Designing a nanobody against UPF0251 protein Ana3638_07115

The site on this bacterial protein mixes greasy side chains with polar ones, spread over strands and loops. A binder has to cover the former while leaving the latter, and any exposed backbone, with hydrogen-bond partners.

Target: MPRSAKCRKVCAEFDHKVFTPEDNRLGYIVLSVDELEALRLCDLEDLEQEDAAKKMGISRGTFQRILYSGRHKTVEALCDGKGILVQGGNYEITERDCHCDFGCKRCKKQP

Starting nanobody: QVQLQESGGGLVQAGGSLRLSCAASGNPVEDLPMGWYRQAPGKEREFVAAILKDGDTAYADSVKGRFTISRDNAKNTVYLQMNSLKPEDTAVYYCASLVDNYWGQGTQVTVSS

Structure prediction before any mutation:
Amino acid sequence: MPRSAKCRKVCAEFDHKVFTPEDNRLGYIVLSVDELEALRLCDLEDLEQEDAAKKMGISRGTFQRILYSGRHKTVEALCDGKGILVQGGNYEITERDCHCDFGCKRCKKQP
Amino acid sequence: QVQLQESGGGLVQAGGSLRLSCAASGNPVEDLPMGWYRQAPGKEREFVAAILKDGDTAYADSVKGRFTISRDNAKNTVYLQMNSLKPEDTAVYYCASLVDNYWGQGTQVTVSS
């Protein structure tokens, strides 16, 4: 049972959780929701790590560990032709606390 | 080591329903992402549905609204409820453990028009 460890704040809902490789091989890599959020903030939305960490409600050090783990898993999946499952992680969805000054796609919720 | 055995396939008329079962032995399935794939004659194996550790599900567009994946942890079994079947659903259906890279042996589903 997870304890009341501080949840990472995720300001978007990720609707697509199963990414299947073209040849349908198994051996999917599990990318946690907080890892994907770190990647989104830093590598898609181009926030500095300090700012992204603040949005997730965690220290820069914790953010960096999450980010680097997410980067490694994503590149492993791409290089090895493995699918990705988005699941798990220690996070909470927070729409009201998302202050995306740059029009973050996940924060806009509706096109 | 997980062993997966599918059952419940058969011949059914278009518009009918079938429920496939995937019984697992060796390890519990309750914490594992599990899925169903299918392979029609002369075609590549394709993704049908998945159920994730937390119970979230995903479906191929061609089966959304007609198929439902579920899990019964007490029986260590994953199910695929297939409703409103069409002839194009005819295939061998395979159960799979997505992370652990195990396939079942497959069960034939034939939908006659």
């Amino acid at each position: 049972m997870p304890r009341s460890a501080k949840c990472r704040k995720v300001c978007a809902e990720f609707d697509h959780k199963v990414f299947t490789p073209e040849d349908n091989r198994l051996g999917y890599i599990v990318l946690s929701v907080d890892e994907l959020e770190a990647l989104r903030l830093c590598d898609l939305e181009d926030l500095e790590q300090e700012d992204a960490a603040k949005k997730m409600g965690i220290s820069r050090g914790t953010f960096q560990r999450i980010l680097y783990s997410g980067r490694h898993k994503t590149v492993e999946a791409l290089c090895d032709g493995k699918g990705i499952l988005v699941q798990g992680g220690n996070y909470e969805i927070t729409e009201r606390d998302c202050h995306c000054d740059f029009g973050c796609k996940r924060c806009k919720k509706q096109p | 080591q997980v062993q997966l055995q599918e059952s419940g396939g058969g011949l059914v008329q278009a518009g009918g329903s079938l429920r496939l079962s995937c019984a697992a032995s060796g390890n519990p399935v309750e914490d594992l992402p599990m899925g169903w794939y299918r392979q029609a004659p002369g075609k590549e194996r394709e993704f049908v549905a998945a159920i994730l550790k937390d119970g979230d599900t995903a479906y191929a567009d061609s089966v959304k609204g007609r198929f439902t994946i579920s899990r019964d942890n007490a029986k260590n079994t994953v199910y695929l409820q297939m409703n409103s079947l069409k002839p194009e659903d005819t295939a061998v259906y395979y159960c799979a453990s997505l992370v652990d890279n195990y396939w079942g042996q497959g069960t034939q589903v034939t939908v006659s028009s």

Residues are numbered sequentially along each chain, not by an antibody scheme. All structures and outcomes here are computed, and none comes from an assay.

At the start, the nanobody's Y37, A96, N101 and W103 gather around target L26, while its P33, L52 and L98 meet target L85, and its F47 and A58 rest against target V18. Each round is compared with the template, the best design so far.

Round 1. Problem: Imagine the template with P33V in CDR1 and L98N in CDR3. How would its affinity compare? Solution: Predicted affinity is far lower. P33 and L98 both touch target L85, and L98 also lies against Y28 and makes backbone hydrogen bonds with G27 and Y28. The variant cannot be placed reliably. Polar asparagine may suit this greasy spot poorly, but either mutation could be responsible.

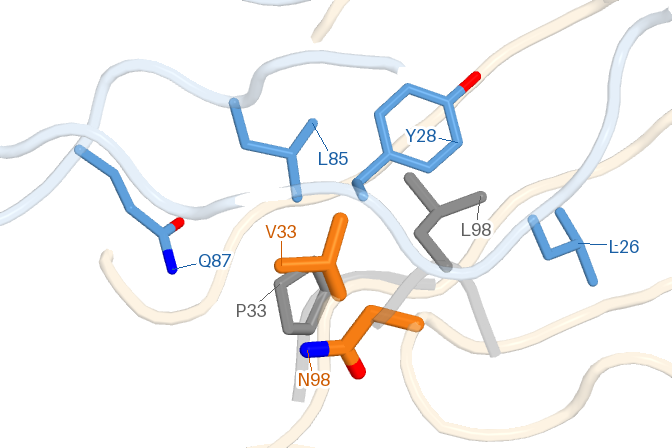
P33V and L98N laid onto the template's pose near target L26, Y28, L85 and Q87, with old side chains gray, new ones orange and target residues blue. Here and below, any dashes link polar atoms that lie close in one sampled model; the description keeps to bonds found in a majority of the models.

Round 2. Problem: Keep or cut D56Q in CDR2 with V99L in CDR3? Solution: Cut; predicted binding worsens sharply. D56 forms a salt bridge with target K17, which neutral glutamine cannot, while V99 only grazes target G27, Y28, V30 and L85. No dependable complex emerges, and the two effects cannot be separated.

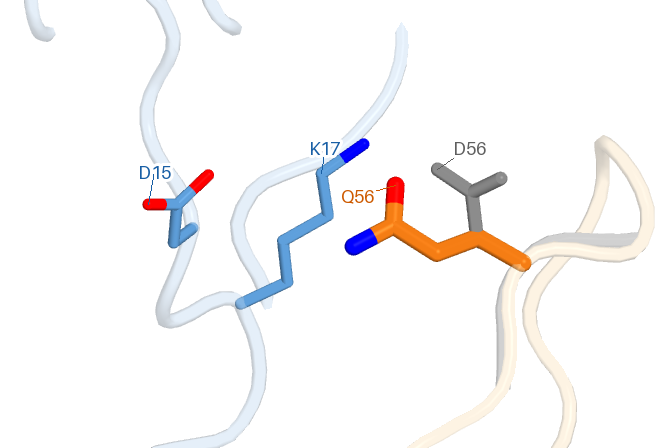
D56Q laid onto the template's pose near target D15 and K17.

Round 3. Problem: What do P33D in CDR1 and L52V in CDR2 do to binding strength? Solution: Predicted strength drops steeply. Both original residues touch target L85, and L52 also reaches K17 and Q87. The new binding mode is uncertain. A charge beside a leucine could hurt, as could the shorter reach of valine.

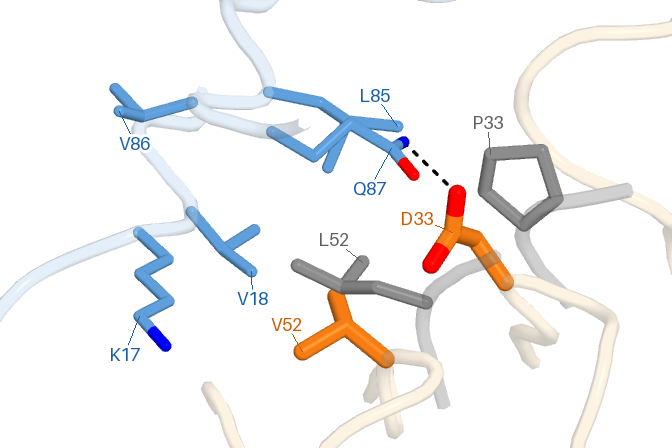
P33D and L52V near target K17, V18, L85, V86 and Q87.

Round 4. Problem: Would A58N in CDR2 bind better or worse? Solution: Far worse, by prediction. Alanine's methyl group rests against target V18, and the variant has no trustworthy placement. Asparagine is probably too large or too polar for that close, nonpolar contact.

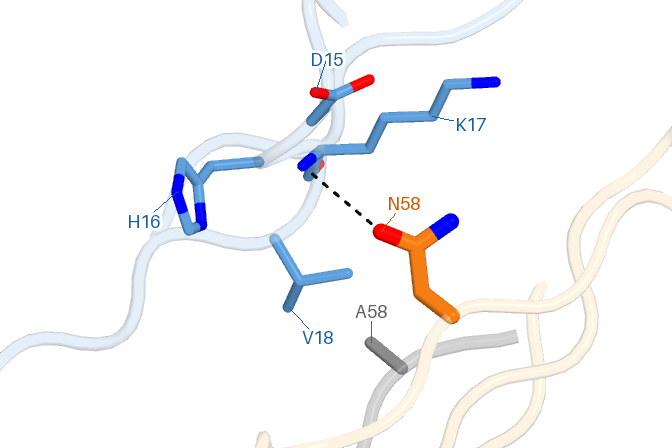
A58N near target D15, H16, K17 and V18.

Round 5. Problem: Suppose the only change is L52Y in CDR2. How does affinity compare? Solution: It is predicted to be much lower. Leucine fits against target K17, L85 and Q87, whereas tyrosine leaves the complex unresolved. Its long, rigid ring may not fit the same space.

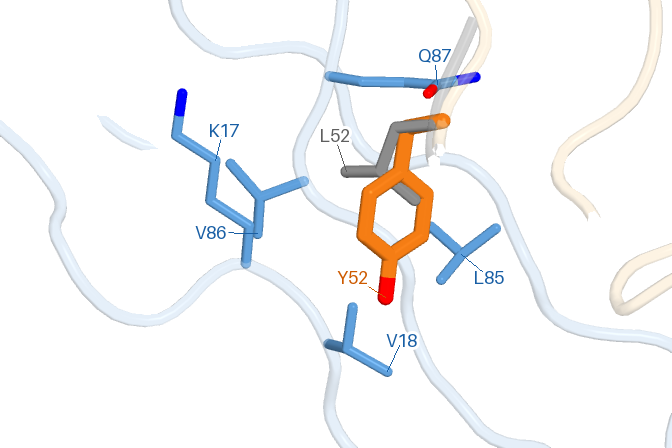
L52Y laid onto the template's pose near target K17, L85, V86 and Q87.

Round 6. Problem: What is the call on L98M with N101S, both in CDR3? Solution: Keep; predicted binding improves. M98 preserves leucine's contacts with target Y28 and L85 and its backbone hydrogen bonds to G27 and Y28. Position 101 trades contact with target L26 for a serine hydrogen bond to the G27 backbone, while binder Y37 and R45 lose their hold on target N24. The new bond or methionine's flexibility could explain the gain, but neither mutation is tested alone. This design becomes the template.

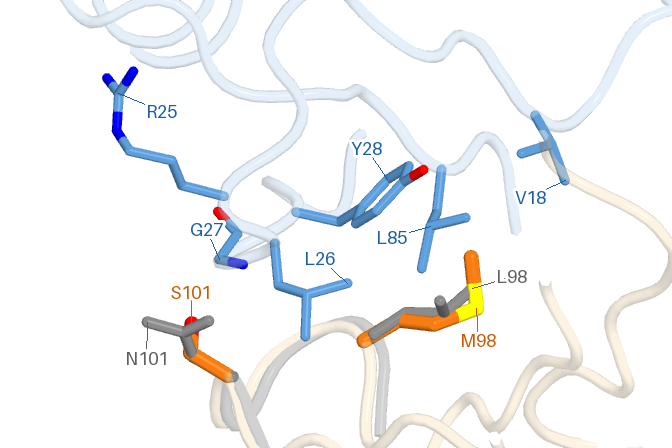
L98M and N101S near target V18, R25, L26, G27, Y28 and L85.

Round 7. Problem: Identify the impact of V99K in CDR3. Solution: Predicted binding strength decreases. Where valine only brushes the target, lysine lies against V30. Binder Y37 and R45 also regain target N24, and D56 sits closer against K17. These added contacts do not explain the decline, though a charge near a nonpolar patch may be costly.

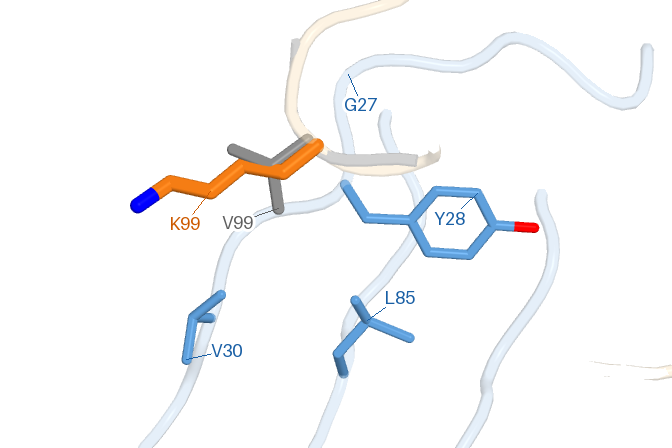
V99K near target G27, Y28, V30 and L85.

Round 8. Problem: Would L52T with D56F, both in CDR2, bind better or worse? Solution: The prediction is much worse. Threonine only skims target L85 and Q87 and loses leucine's contact with K17. Phenylalanine leans on K17, which D56 only just reaches in this template, but cannot pair with its charge. The nanobody also docks differently, so neither mutation can be singled out.

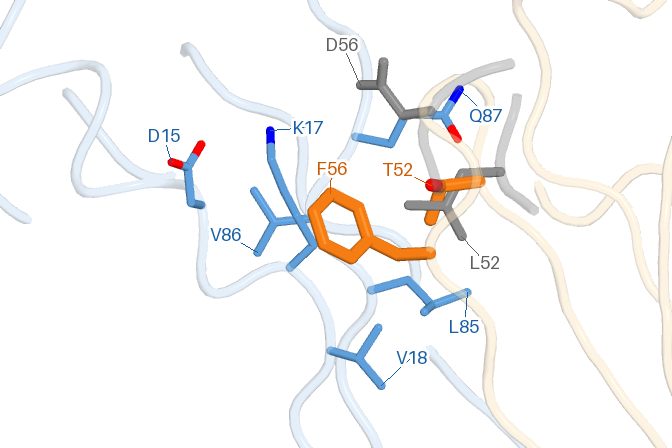
L52T and D56F near target D15, K17, V18, L85, V86 and Q87.

Round 9. Problem: Imagine a version differing only by S101H in CDR3. How would its affinity compare? Solution: Modelled affinity is lower. Histidine lies against target L26 and G27 but gives up serine's hydrogen bond to the G27 backbone. That bond seems to be worth more than the added surface contact.

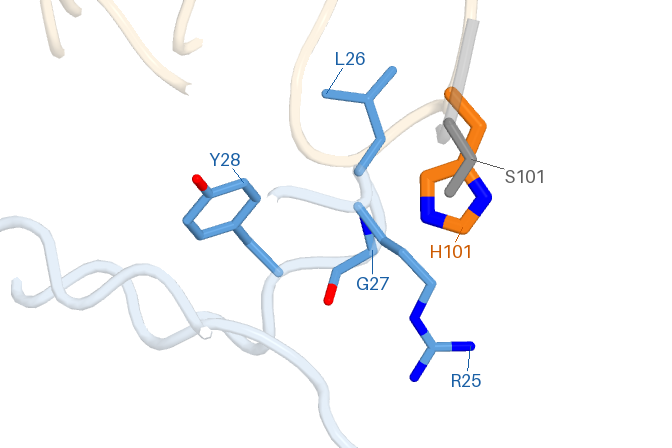
S101H near target R25, L26, G27 and Y28.

Round 10. Problem: Keep or cut M98W in CDR3? Solution: Cut; computed binding worsens greatly. Methionine sits against target Y28 and L85 while its backbone pairs with G27 and Y28. With tryptophan, no convincing arrangement is found. The bulky rings plausibly keep the two backbones apart.

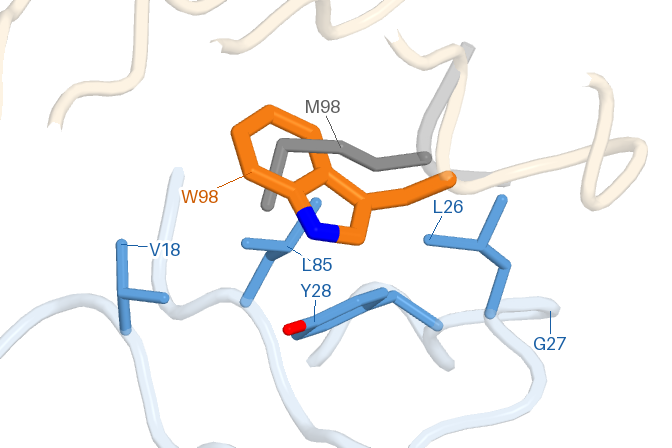
M98W laid onto the template's pose near target V18, L26, G27, Y28 and L85.

Round 11. Problem: How does L52N in CDR2 affect binding strength? Solution: Expected strength falls a long way. Leucine's contacts with target K17, L85 and Q87 give way to an uncertain complex. Asparagine is roughly similar in size but polar. Together with the tyrosine result, this suggests that both shape and nonpolar character matter here.

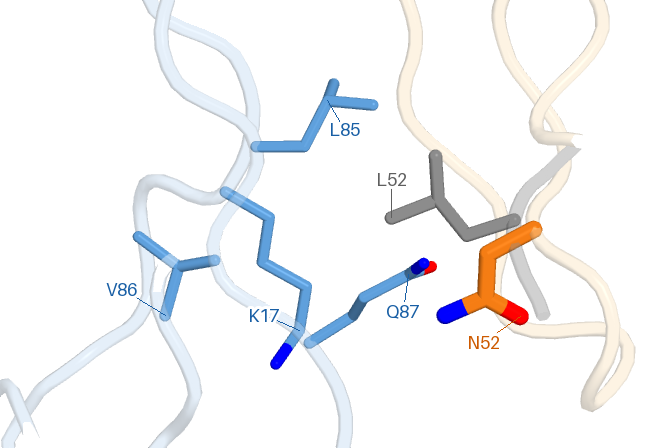
L52N laid onto the template's pose near target K17, L85, V86 and Q87.

Round 12. Problem: Would M98Y in CDR3 bind better or worse? Solution: It is predicted to bind far worse. As with tryptophan, the variant cannot be positioned with confidence. The space by target Y28 and L85 appears to accept the aliphatic chains of leucine and methionine, but not a large ring.

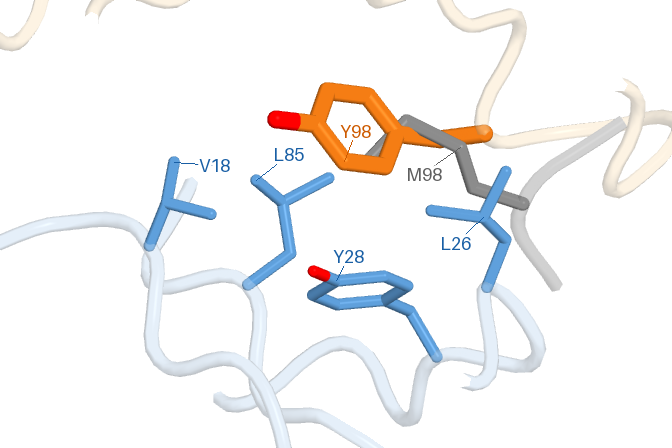
M98Y near target V18, L26, Y28 and L85.

Round 13. Problem: Picture the template with A50D in CDR2 and Y102N in CDR3. How would its affinity compare? Solution: Predicted affinity is far lower. A50 only grazes target V18, Y102 only grazes L26, and the variant has no reliable docking. Such light contacts explain little. Aspartate might bury a charge near V18, or losing tyrosine might unsettle CDR3.

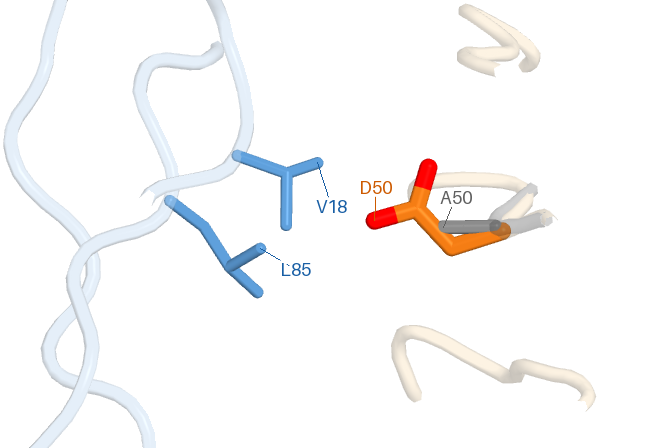
A50D laid onto the template's pose near target V18 and L85.

Round 14. Problem: What is the call on S101I in CDR3? Solution: Cut; modelled binding worsens severely. Isoleucine touches target G27 but has no hydroxyl to bond with it. Binder Y37 and A96 lose target L26, and M98 loses its backbone bond to G27. New contacts from binder F47 to target T20 and from D56 to K17 do not compensate. The branched side chain probably pries this part of the interface open.

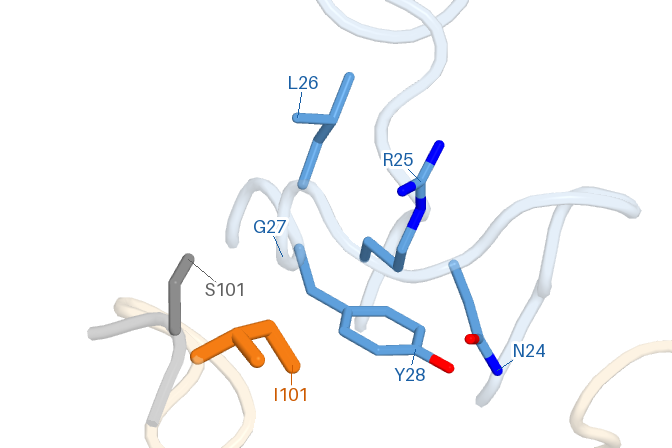
S101I near target N24, R25, L26, G27 and Y28.

Round 15. Problem: Identify the impact of V99L alone, in CDR3. Solution: Computed binding strength decreases. Leucine presses against target Y28 and V30, which valine only brushes, and binder S101 picks up target L26. However, neighbouring M98 loses its backbone hydrogen bond to Y28. Both longer side chains tried at 99 add contact yet fare worse, suggesting that extra length is unwelcome.

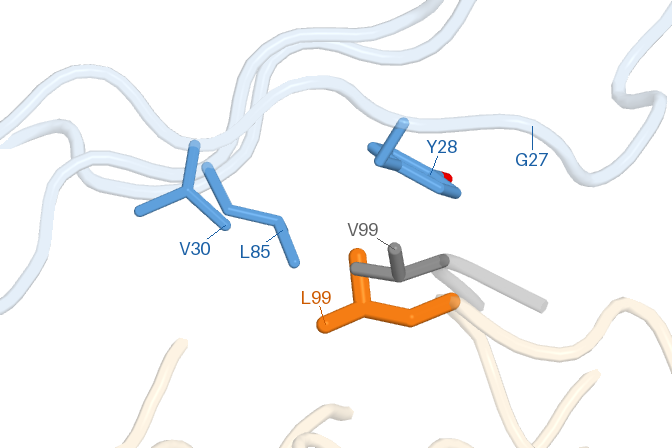
V99L near target G27, Y28, V30 and L85.

Round 16. Problem: Would P33Q in CDR1 bind better or worse? Solution: Better, by prediction. Glutamine keeps proline's contact with target L85 and adds a hydrogen bond to Q87. Binder D54 now meets target Q87, V99 settles against Y28, and R45 recovers its backbone bond to N24, while L52 loses K17 and K53 loses its backbone bond to Q87. Glutamine probably suits this boundary because its carbon chain can cover a leucine while its amide reaches a polar partner. The mutation is carried forward.

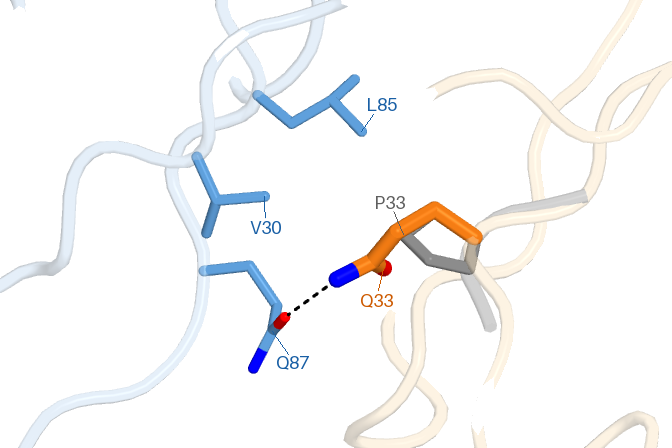
P33Q near target V30, L85 and Q87.

The best design carries P33Q, L98M and N101S. It is predicted to bind far better than the starting nanobody, although its modelled interface is only moderately confident.

Final nanobody: QVQLQESGGGLVQAGGSLRLSCAASGNPVEDLQMGWYRQAPGKEREFVAAILKDGDTAYADSVKGRFTISRDNAKNTVYLQMNSLKPEDTAVYYCASMVDSYWGQGTQVTVSS

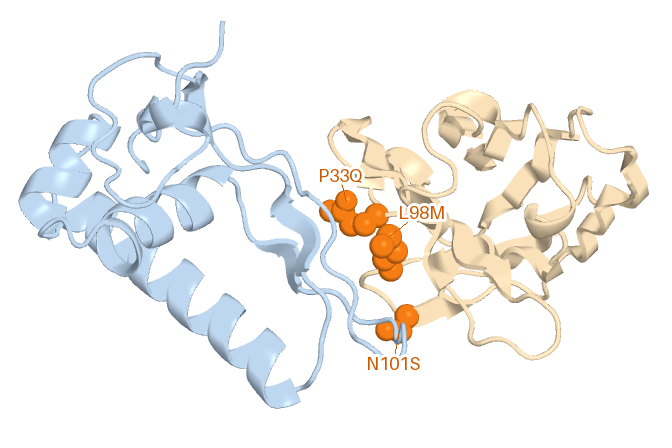
The whole final complex, with the target pale blue, the binder pale orange and side chains that differ from the start as orange spheres.

Against this target, the predictions favor a CDR3 that hydrogen-bonds to the backbone of G27 and Y28. That means a nonpolar, non-aromatic side chain at binder position 98, such as methionine, a compact valine at 99 and a small hydrogen-bonding serine at 101. Around target L85 and Q87, they favor leucine at 52 and glutamine at 33, and beside target V18, alanine at 58.

The final model also covers target L26 with binder Y37, A96 and W103, covers V18 with F47, and pairs K17 with D56. None of these binder residues is mutated on its own, so their individual worth is unknown.

The predictions argue against large rings at 52 and 98, asparagine at 52 or 58, longer chains at 99, and bulk at 101. Extra contact is a poor trade when it costs a hydrogen bond to the target's backbone at G27 or Y28.